Designing a nanobody against a Brevundimonas RelE/ParE family toxin

The target is a type II toxin-antitoxin system RelE/ParE family toxin from Brevundimonas: MRIRLSPDAIQDRRRVIAFLQNVNPNAARRASQTIIGAIAQLAQTPLMGIDLDGLRHLYIRFGDSGYVVQYRVDADTVFVARIFHAREER

The starting binder is a nanobody (VHH) of 124 residues: QVQLVESGGGLVQPGGSLRLSCAASGFTLSSYFMGWFRQDPGKEREFVAALFAGSSRTAYADSVKGRFTISRDNAKNTLYLQMNNPKPEDTAVYYCARPRTDIGGPAPELYGYWGQGTQVTVSS

The site on the target includes strand residues Ile50, Leu52, Leu58 to Arg61, Val68 and Phe84. Loops contribute Thr45, Leu47 to Gly49, Asp53 and Ala86 to Arg90, while Ala38 and Gln41 are helical. Residues are numbered sequentially along each chain, without an antibody numbering scheme.

All structures and outcomes here are computed predictions about the interface, not measurements. Each candidate is an edit of the running best, which at first is the starting binder.

1. Problem: Binder Glu109, in CDR3, has no steady contact with the target. If Glu109→Ser is made, would you expect a stronger or weaker binder? Solution: Stronger, by prediction, and the edit is carried forward. Ser109 has no steady contact either, so the contacts do not explain the gain.

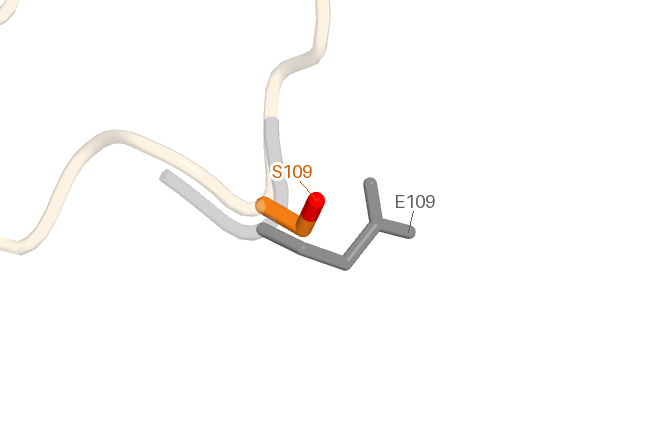
Glu109→Ser is shown with the old side chain gray and the new one orange; target residues are blue in close-ups, but none is near enough to draw here. Throughout, dashed lines are the polar contacts of just the one model drawn; the text follows the consensus of the predictions, so the two can differ.

2. Problem: Binder Tyr32, in CDR1, lies against target Arg61 and hydrogen-bonds to it. Should Tyr32→Phe be avoided? Solution: Not necessarily; it is predicted to be neutral, and the running best stays. Phe32 loses the hydrogen bond but still rests on Arg61, which suggests that the hydroxyl adds little.

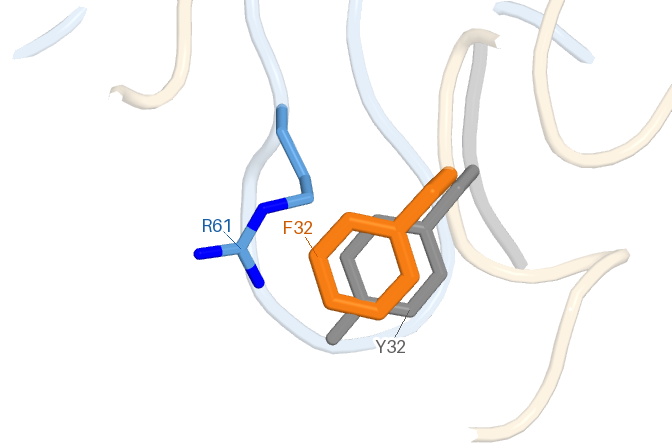
Tyr32→Phe is shown with target Arg61.

3. Problem: Binder Ala107, in CDR3, makes no lasting target contact. Relative to the running best, is the Ala107→Leu candidate predicted to bind more tightly or more loosely? Solution: More tightly, and it becomes the running best. Leu107 grazes target Thr45, Leu47 and Met48. The longer side chain probably reaches a largely nonpolar patch of loop that alanine cannot.

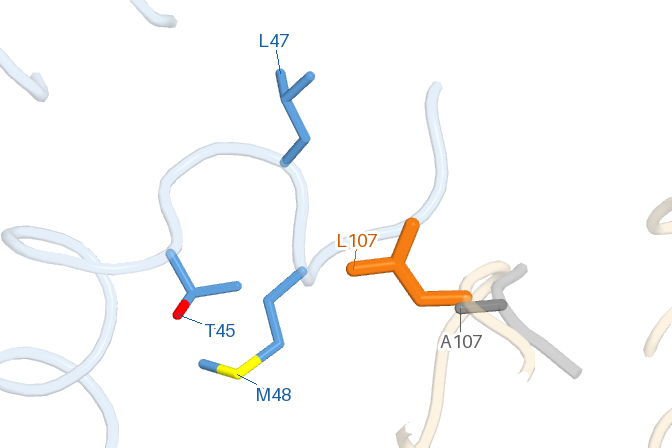
Ala107→Leu is shown with target Thr45, Leu47 and Met48.

4. Problem: Binder Phe33, in CDR1, sits against target Ile50 and Tyr59. With Phe33→Asp, would you call the result a stronger or weaker binder? Solution: Much weaker in the prediction, so Phe33 stays. The candidate cannot be placed reliably on the target, leaving its contacts unknown. A small charged group is likely a poor substitute for a ring against these hydrophobic side chains.

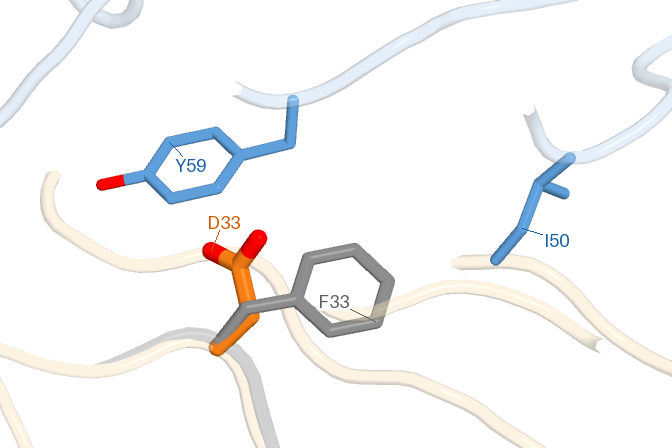
Phe33→Asp is laid onto the earlier design's pose, beside target Ile50 and Tyr59.

5. Problem: Binder Gly104, in CDR3, forms a backbone-to-backbone hydrogen bond with target Tyr59. Should Gly104→Asp be avoided? Solution: Yes, predicted binding drops, and the edit is discarded. Asp104 keeps that bond and meets target Arg61 in a salt bridge, while binder Thr101 gains a backbone hydrogen bond to the same arginine. However, binder Tyr32, Phe33 and Phe47 lose their packing against target Arg61, Tyr59 and Ile50, respectively. Making room for a side chain seems to cost more than the new polar contacts return.

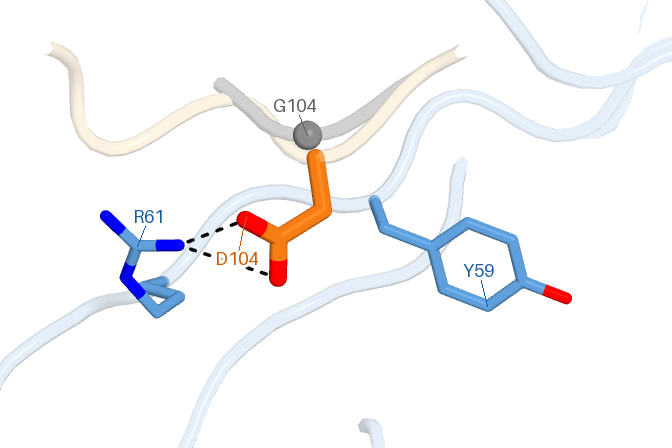
Gly104→Asp is shown with target Tyr59 and Arg61.

6. Problem: Binder Ser55, in CDR2, only brushes target Ala86. Is the Ser55→Gly candidate a tighter or a looser binder than the running best? Solution: Looser, as modelled, so Ser55 stays. Gly55 has no steady target contact. So light a touch hardly explains the loss, though glycine may also make the loop more flexible.

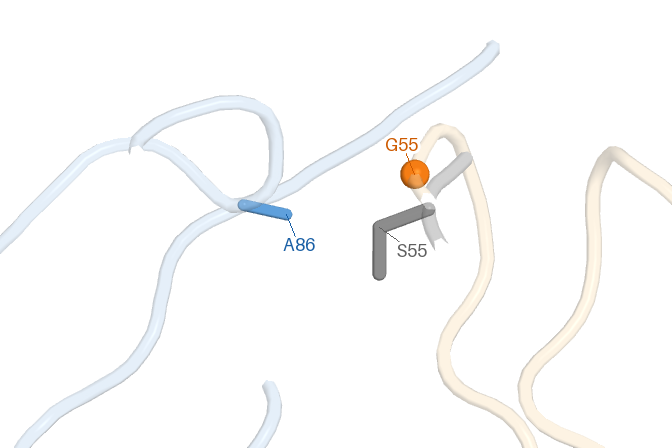
Ser55→Gly is shown with target Ala86.

7. Problem: The ring of binder Phe33 contacts target Ile50 and Tyr59. If Phe33→Leu is made, would you expect a stronger or weaker binder? Solution: Far weaker, by prediction, and the edit is dropped. Leu33 still reaches both residues, but binder Gly104 loses its backbone bond to target Tyr59. Hydrophobicity alone appears insufficient, and the ring's shape may help seat CDR3 against the target strand.

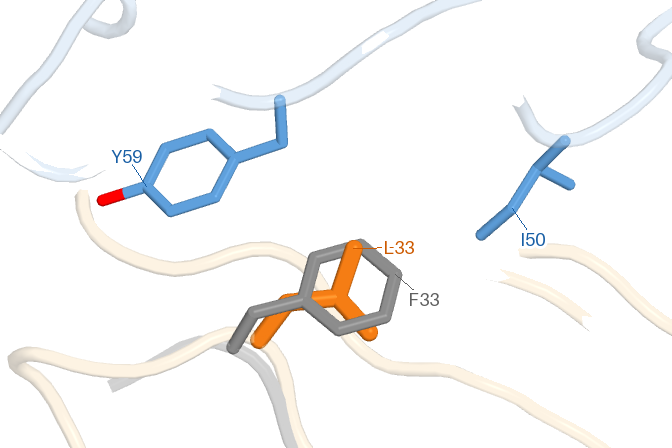
Phe33→Leu is shown with target Ile50 and Tyr59.

8. Problem: Binder Gly105, in CDR3, lightly touches target Met48 and Ile50. Should Gly105→Met be avoided? Solution: Yes, predicted binding falls sharply, and Gly105 stays. No trustworthy bound arrangement emerges. There may be no room for a long side chain, or the loop may need a backbone shape that favors glycine.

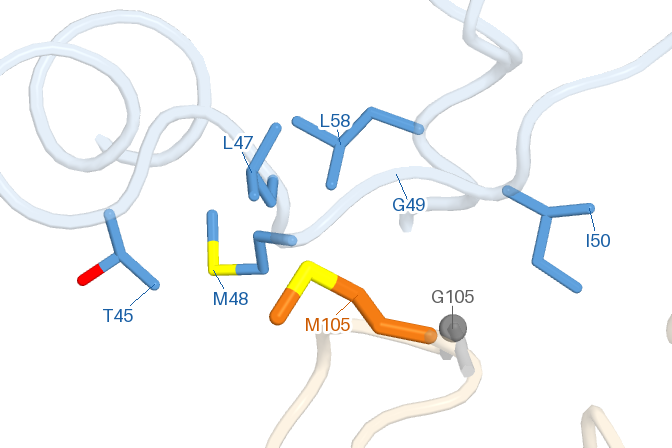
Gly105→Met is laid onto the earlier design's pose, among target residues including Met48, Gly49 and Ile50.

9. Problem: Binder Asp102, in CDR3, engages target Arg61 through packing, a salt bridge and a hydrogen bond between their backbones. Relative to the running best, is the Asp102→Thr candidate tighter or looser? Solution: Neither; predicted affinity is about the same, and Asp102 stays. Thr102 keeps the packing and the backbone bond, so the salt bridge appears dispensable.

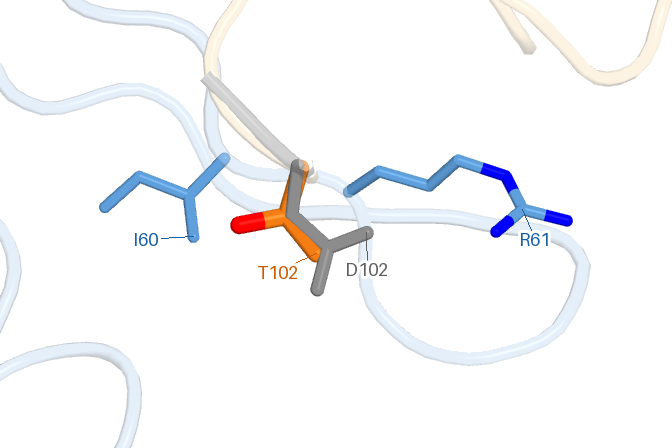
Asp102→Thr is shown with target Ile60 and Arg61.

10. Problem: Binder Leu107 skims target Thr45, Leu47 and Met48. With Leu107→Thr, would you call the result a stronger or weaker binder? Solution: Weaker, as computed, so leucine is retained. Thr107 has no steady target contact, like the original alanine. This supports the idea that the position benefits from nonpolar reach.

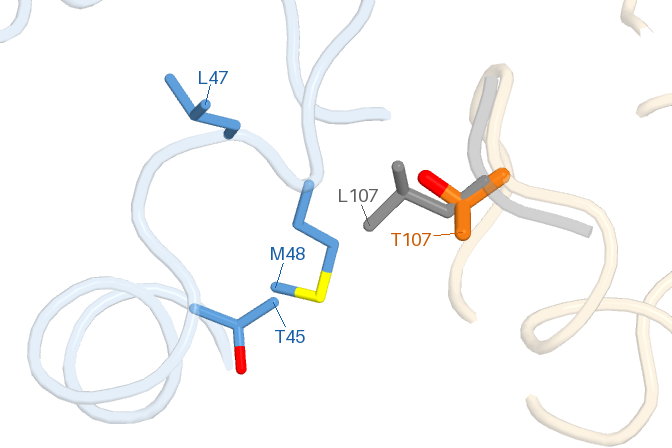
Leu107→Thr is shown with target Thr45, Leu47 and Met48.

11. Problem: Binder Phe33 rests on target Ile50 and Tyr59. Should Phe33→Ile be avoided? Solution: Yes, modelled binding drops steeply, and the running best is unchanged. The candidate's placement is too uncertain to read contacts from. With aspartate, leucine and isoleucine all faring badly, the flat aromatic ring is probably what this position needs.

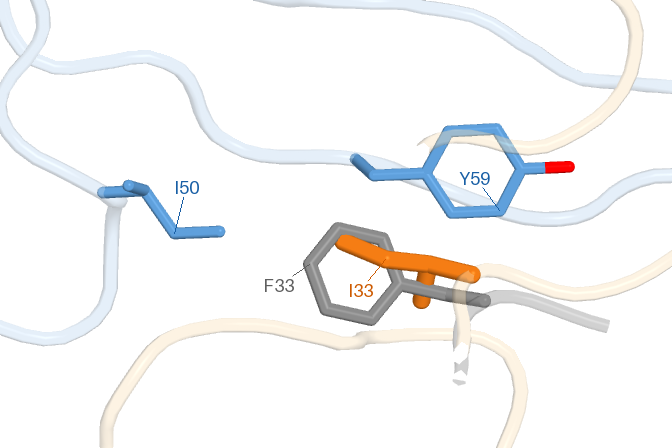
Phe33→Ile is laid onto the earlier design's pose, beside target Ile50 and Tyr59.

12. Problem: Binder Ala50, in CDR2, makes glancing contact with target Ile50. Is the Ala50→Leu candidate a tighter or a looser binder than the running best? Solution: Much looser, by prediction, so Ala50 stays. The complex cannot be modelled with confidence. Binder Phe33, Phe47 and Ala59 already gather around target Ile50, and leucine may overcrowd that space.

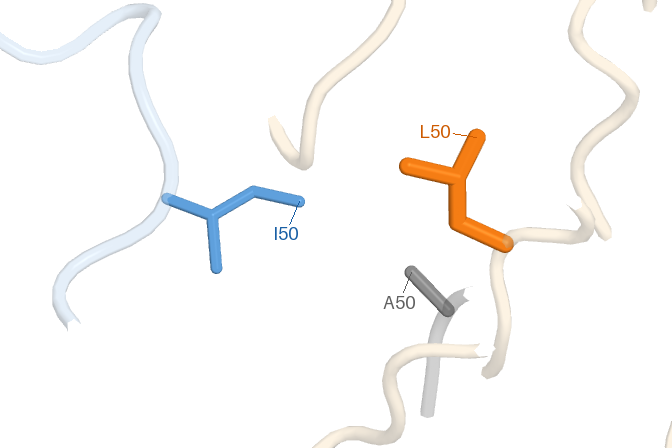
Ala50→Leu is laid onto the earlier design's pose, beside target Ile50.

13. Problem: Binder Asp102 pairs its negative charge with target Arg61, in addition to packing and backbone bonding there. If Asp102→Lys is made, would you expect a stronger or weaker binder? Solution: Neither; predicted binding is comparable to before, and the edit is not kept. Lys102 retains the packing and backbone bond and adds a hydrogen bond to target Thr34. Since negative, neutral and positive residues perform alike, their shared contacts probably matter more than charge.

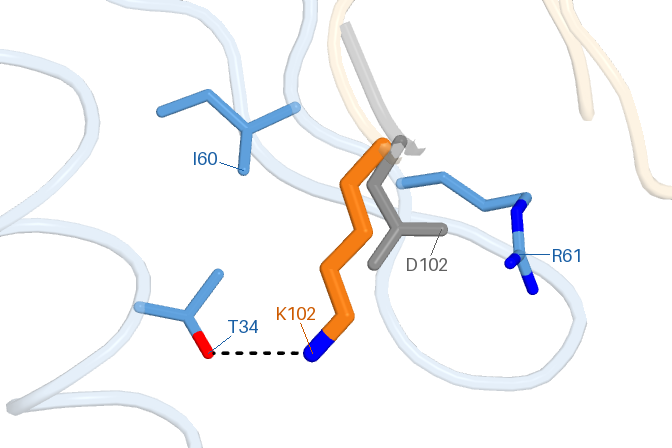
Asp102→Lys is shown with target Thr34, Ile60 and Arg61.

14. Problem: Binder Pro106, in CDR3, lies against target Gly49 and Ile50. Should Pro106→Ser be avoided? Solution: No, it greatly boosts predicted binding, and this candidate becomes the running best. Ser106 still contacts Ile50, forms a backbone-to-backbone hydrogen bond with target Met48 and also bonds to the backbone of Gly49. Binder Leu107 settles against target Leu47, binder Ile103 trades target Ile60 for Ala38, and binder Asp62 comes near the like charge of target Asp53. Proline has no backbone NH to donate, so replacing it likely lets CDR3 pair more fully with the target's backbone.

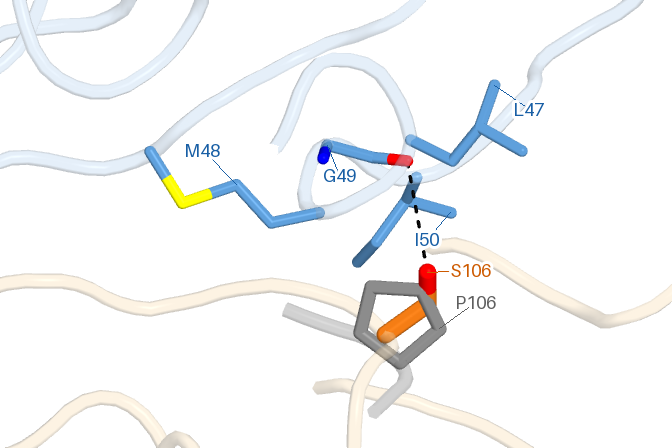
Pro106→Ser is shown with target Leu47, Met48, Gly49 and Ile50.

15. Problem: Binder Ser30, in CDR1, has no consistent contact with the target. Relative to the running best, is the Ser30→Arg candidate tighter or looser? Solution: Neither; computed affinity roughly matches, and Ser30 stays. Arg30 finds no steady partner either, presumably because the position lies outside the interface.

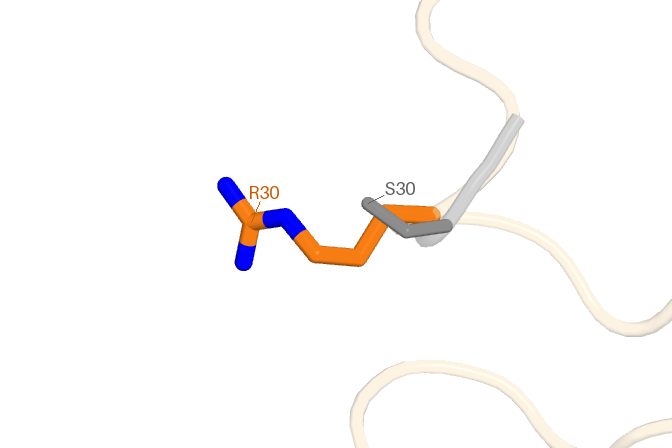
Ser30→Arg is shown with no target residue near enough to draw.

16. Problem: Binder Ser106 hydrogen-bonds to the backbones of target Met48 and Gly49 and touches Ile50. With Ser106→Gly, would you call the result a stronger or weaker binder? Solution: Neither; the prediction is comparable, and serine stays. Gly106 keeps only the backbone bond with Met48, while binder Gly54 gains a backbone hydrogen bond to target Arg87. The Met48 bond thus seems more important than the serine side chain, although the new bond elsewhere may compensate.

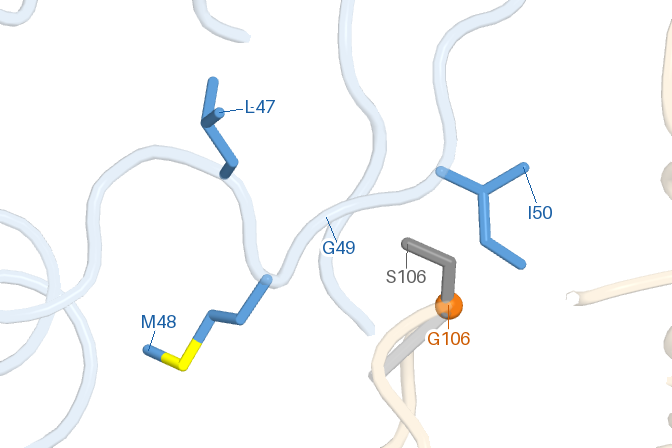
Ser106→Gly is shown with target Leu47, Met48, Gly49 and Ile50.

17. Problem: Binder Ser106 lies along target Met48, Gly49 and Ile50. Should Ser106→Trp be avoided? Solution: Yes, predicted binding drops a long way, and the edit is discarded. Trp106 keeps the Met48 backbone bond, hydrogen-bonds to the backbone of target Leu47 instead of Gly49, and presses against target Met48, Ile50 and Asp51. These contacts do not explain the loss by themselves. Since serine and glycine both suit the position, the bulky ring may strain the fit.

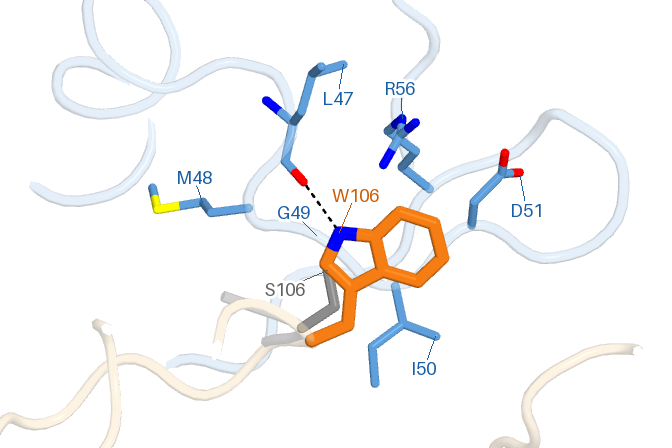
Ser106→Trp is shown with target Leu47 to Asp51 and Arg56.

18. Problem: Binder Gly104 pairs its backbone with that of target Tyr59. Is the Gly104→Ile candidate a tighter or a looser binder than the running best? Solution: Looser, as modelled, so glycine stays. Ile104 keeps the bond and leans on Tyr59, but binder Phe33 loses its packing with target Ile50 and Tyr59, as does binder Tyr32 with target Arg61. As with aspartate, a side chain here appears to displace the CDR1 rings.

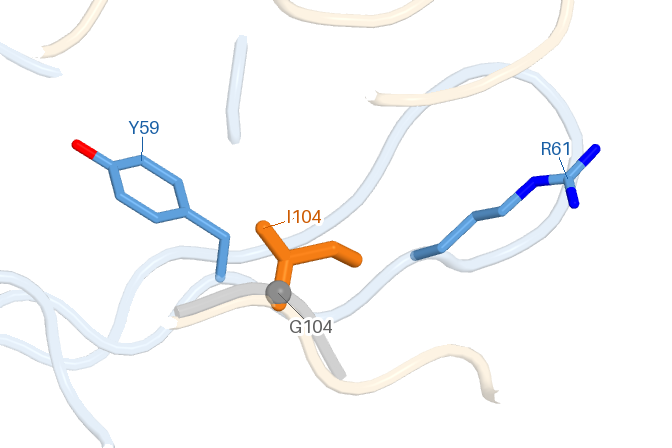
Gly104→Ile is shown with target Tyr59 and Arg61.

19. Problem: Binder Ala59, in CDR2, sits against target Ile50 and Leu52. If Ala59→Tyr is made, would you expect a stronger or weaker binder? Solution: Neither; predicted binding is much as before, and Ala59 stays. The new tyrosine contacts the same residues. Binder Phe52 gains packing with target Ala86, while binder Phe33 loses it with target Ile50 and binder Ala53 with target Tyr59. These shifts may roughly cancel.

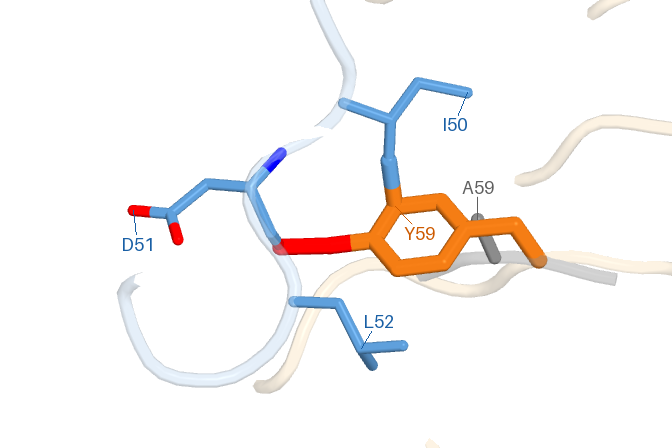
Ala59→Tyr is shown with target Ile50, Asp51 and Leu52.

The best design overall is candidate 14, which carries Pro106→Ser/Ala107→Leu/Glu109→Ser and is predicted to bind far better than the start, with a confidently modelled interface: QVQLVESGGGLVQPGGSLRLSCAASGFTLSSYFMGWFRQDPGKEREFVAALFAGSSRTAYADSVKGRFTISRDNAKNTLYLQMNNPKPEDTAVYYCARPRTDIGGSLPSLYGYWGQGTQVTVSS

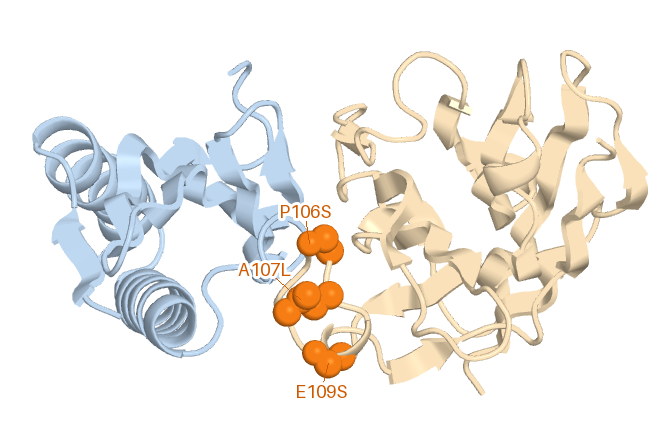
The final complex is shown with the target pale blue, the binder pale orange and the side chains of Pro106→Ser/Ala107→Leu/Glu109→Ser as orange spheres.

Against this target, the predictions favor a CDR3 that pairs backbone to backbone, with binder positions 102, 104 and 106 bonding to target Arg61, Tyr59 and Met48. Position 102 tolerates either charge, while 104 and 105 do best as glycine among the residues tried. Position 106 favors a small residue with a free backbone NH. Leucine at 107 adds nonpolar contact with target Leu47 and Met48, and serine is preferred to glutamate at 109 for no evident contact reason.

The predictions also favor a snug hydrophobic fit around target Ile50 and Tyr59, with phenylalanine at binder position 33 and a small residue at binder position 50. Binder Phe47, Phe52 and Ile103 add packing, and binder Lys65 forms a salt bridge with target Asp53, though no edit tests their value. The edits to avoid, by these predictions, are removing the ring at 33, replacing Ser55 with glycine, restoring proline at 106 and adding bulk at binder positions 50, 104, 105 or 106, even where the larger residue makes new contacts of its own.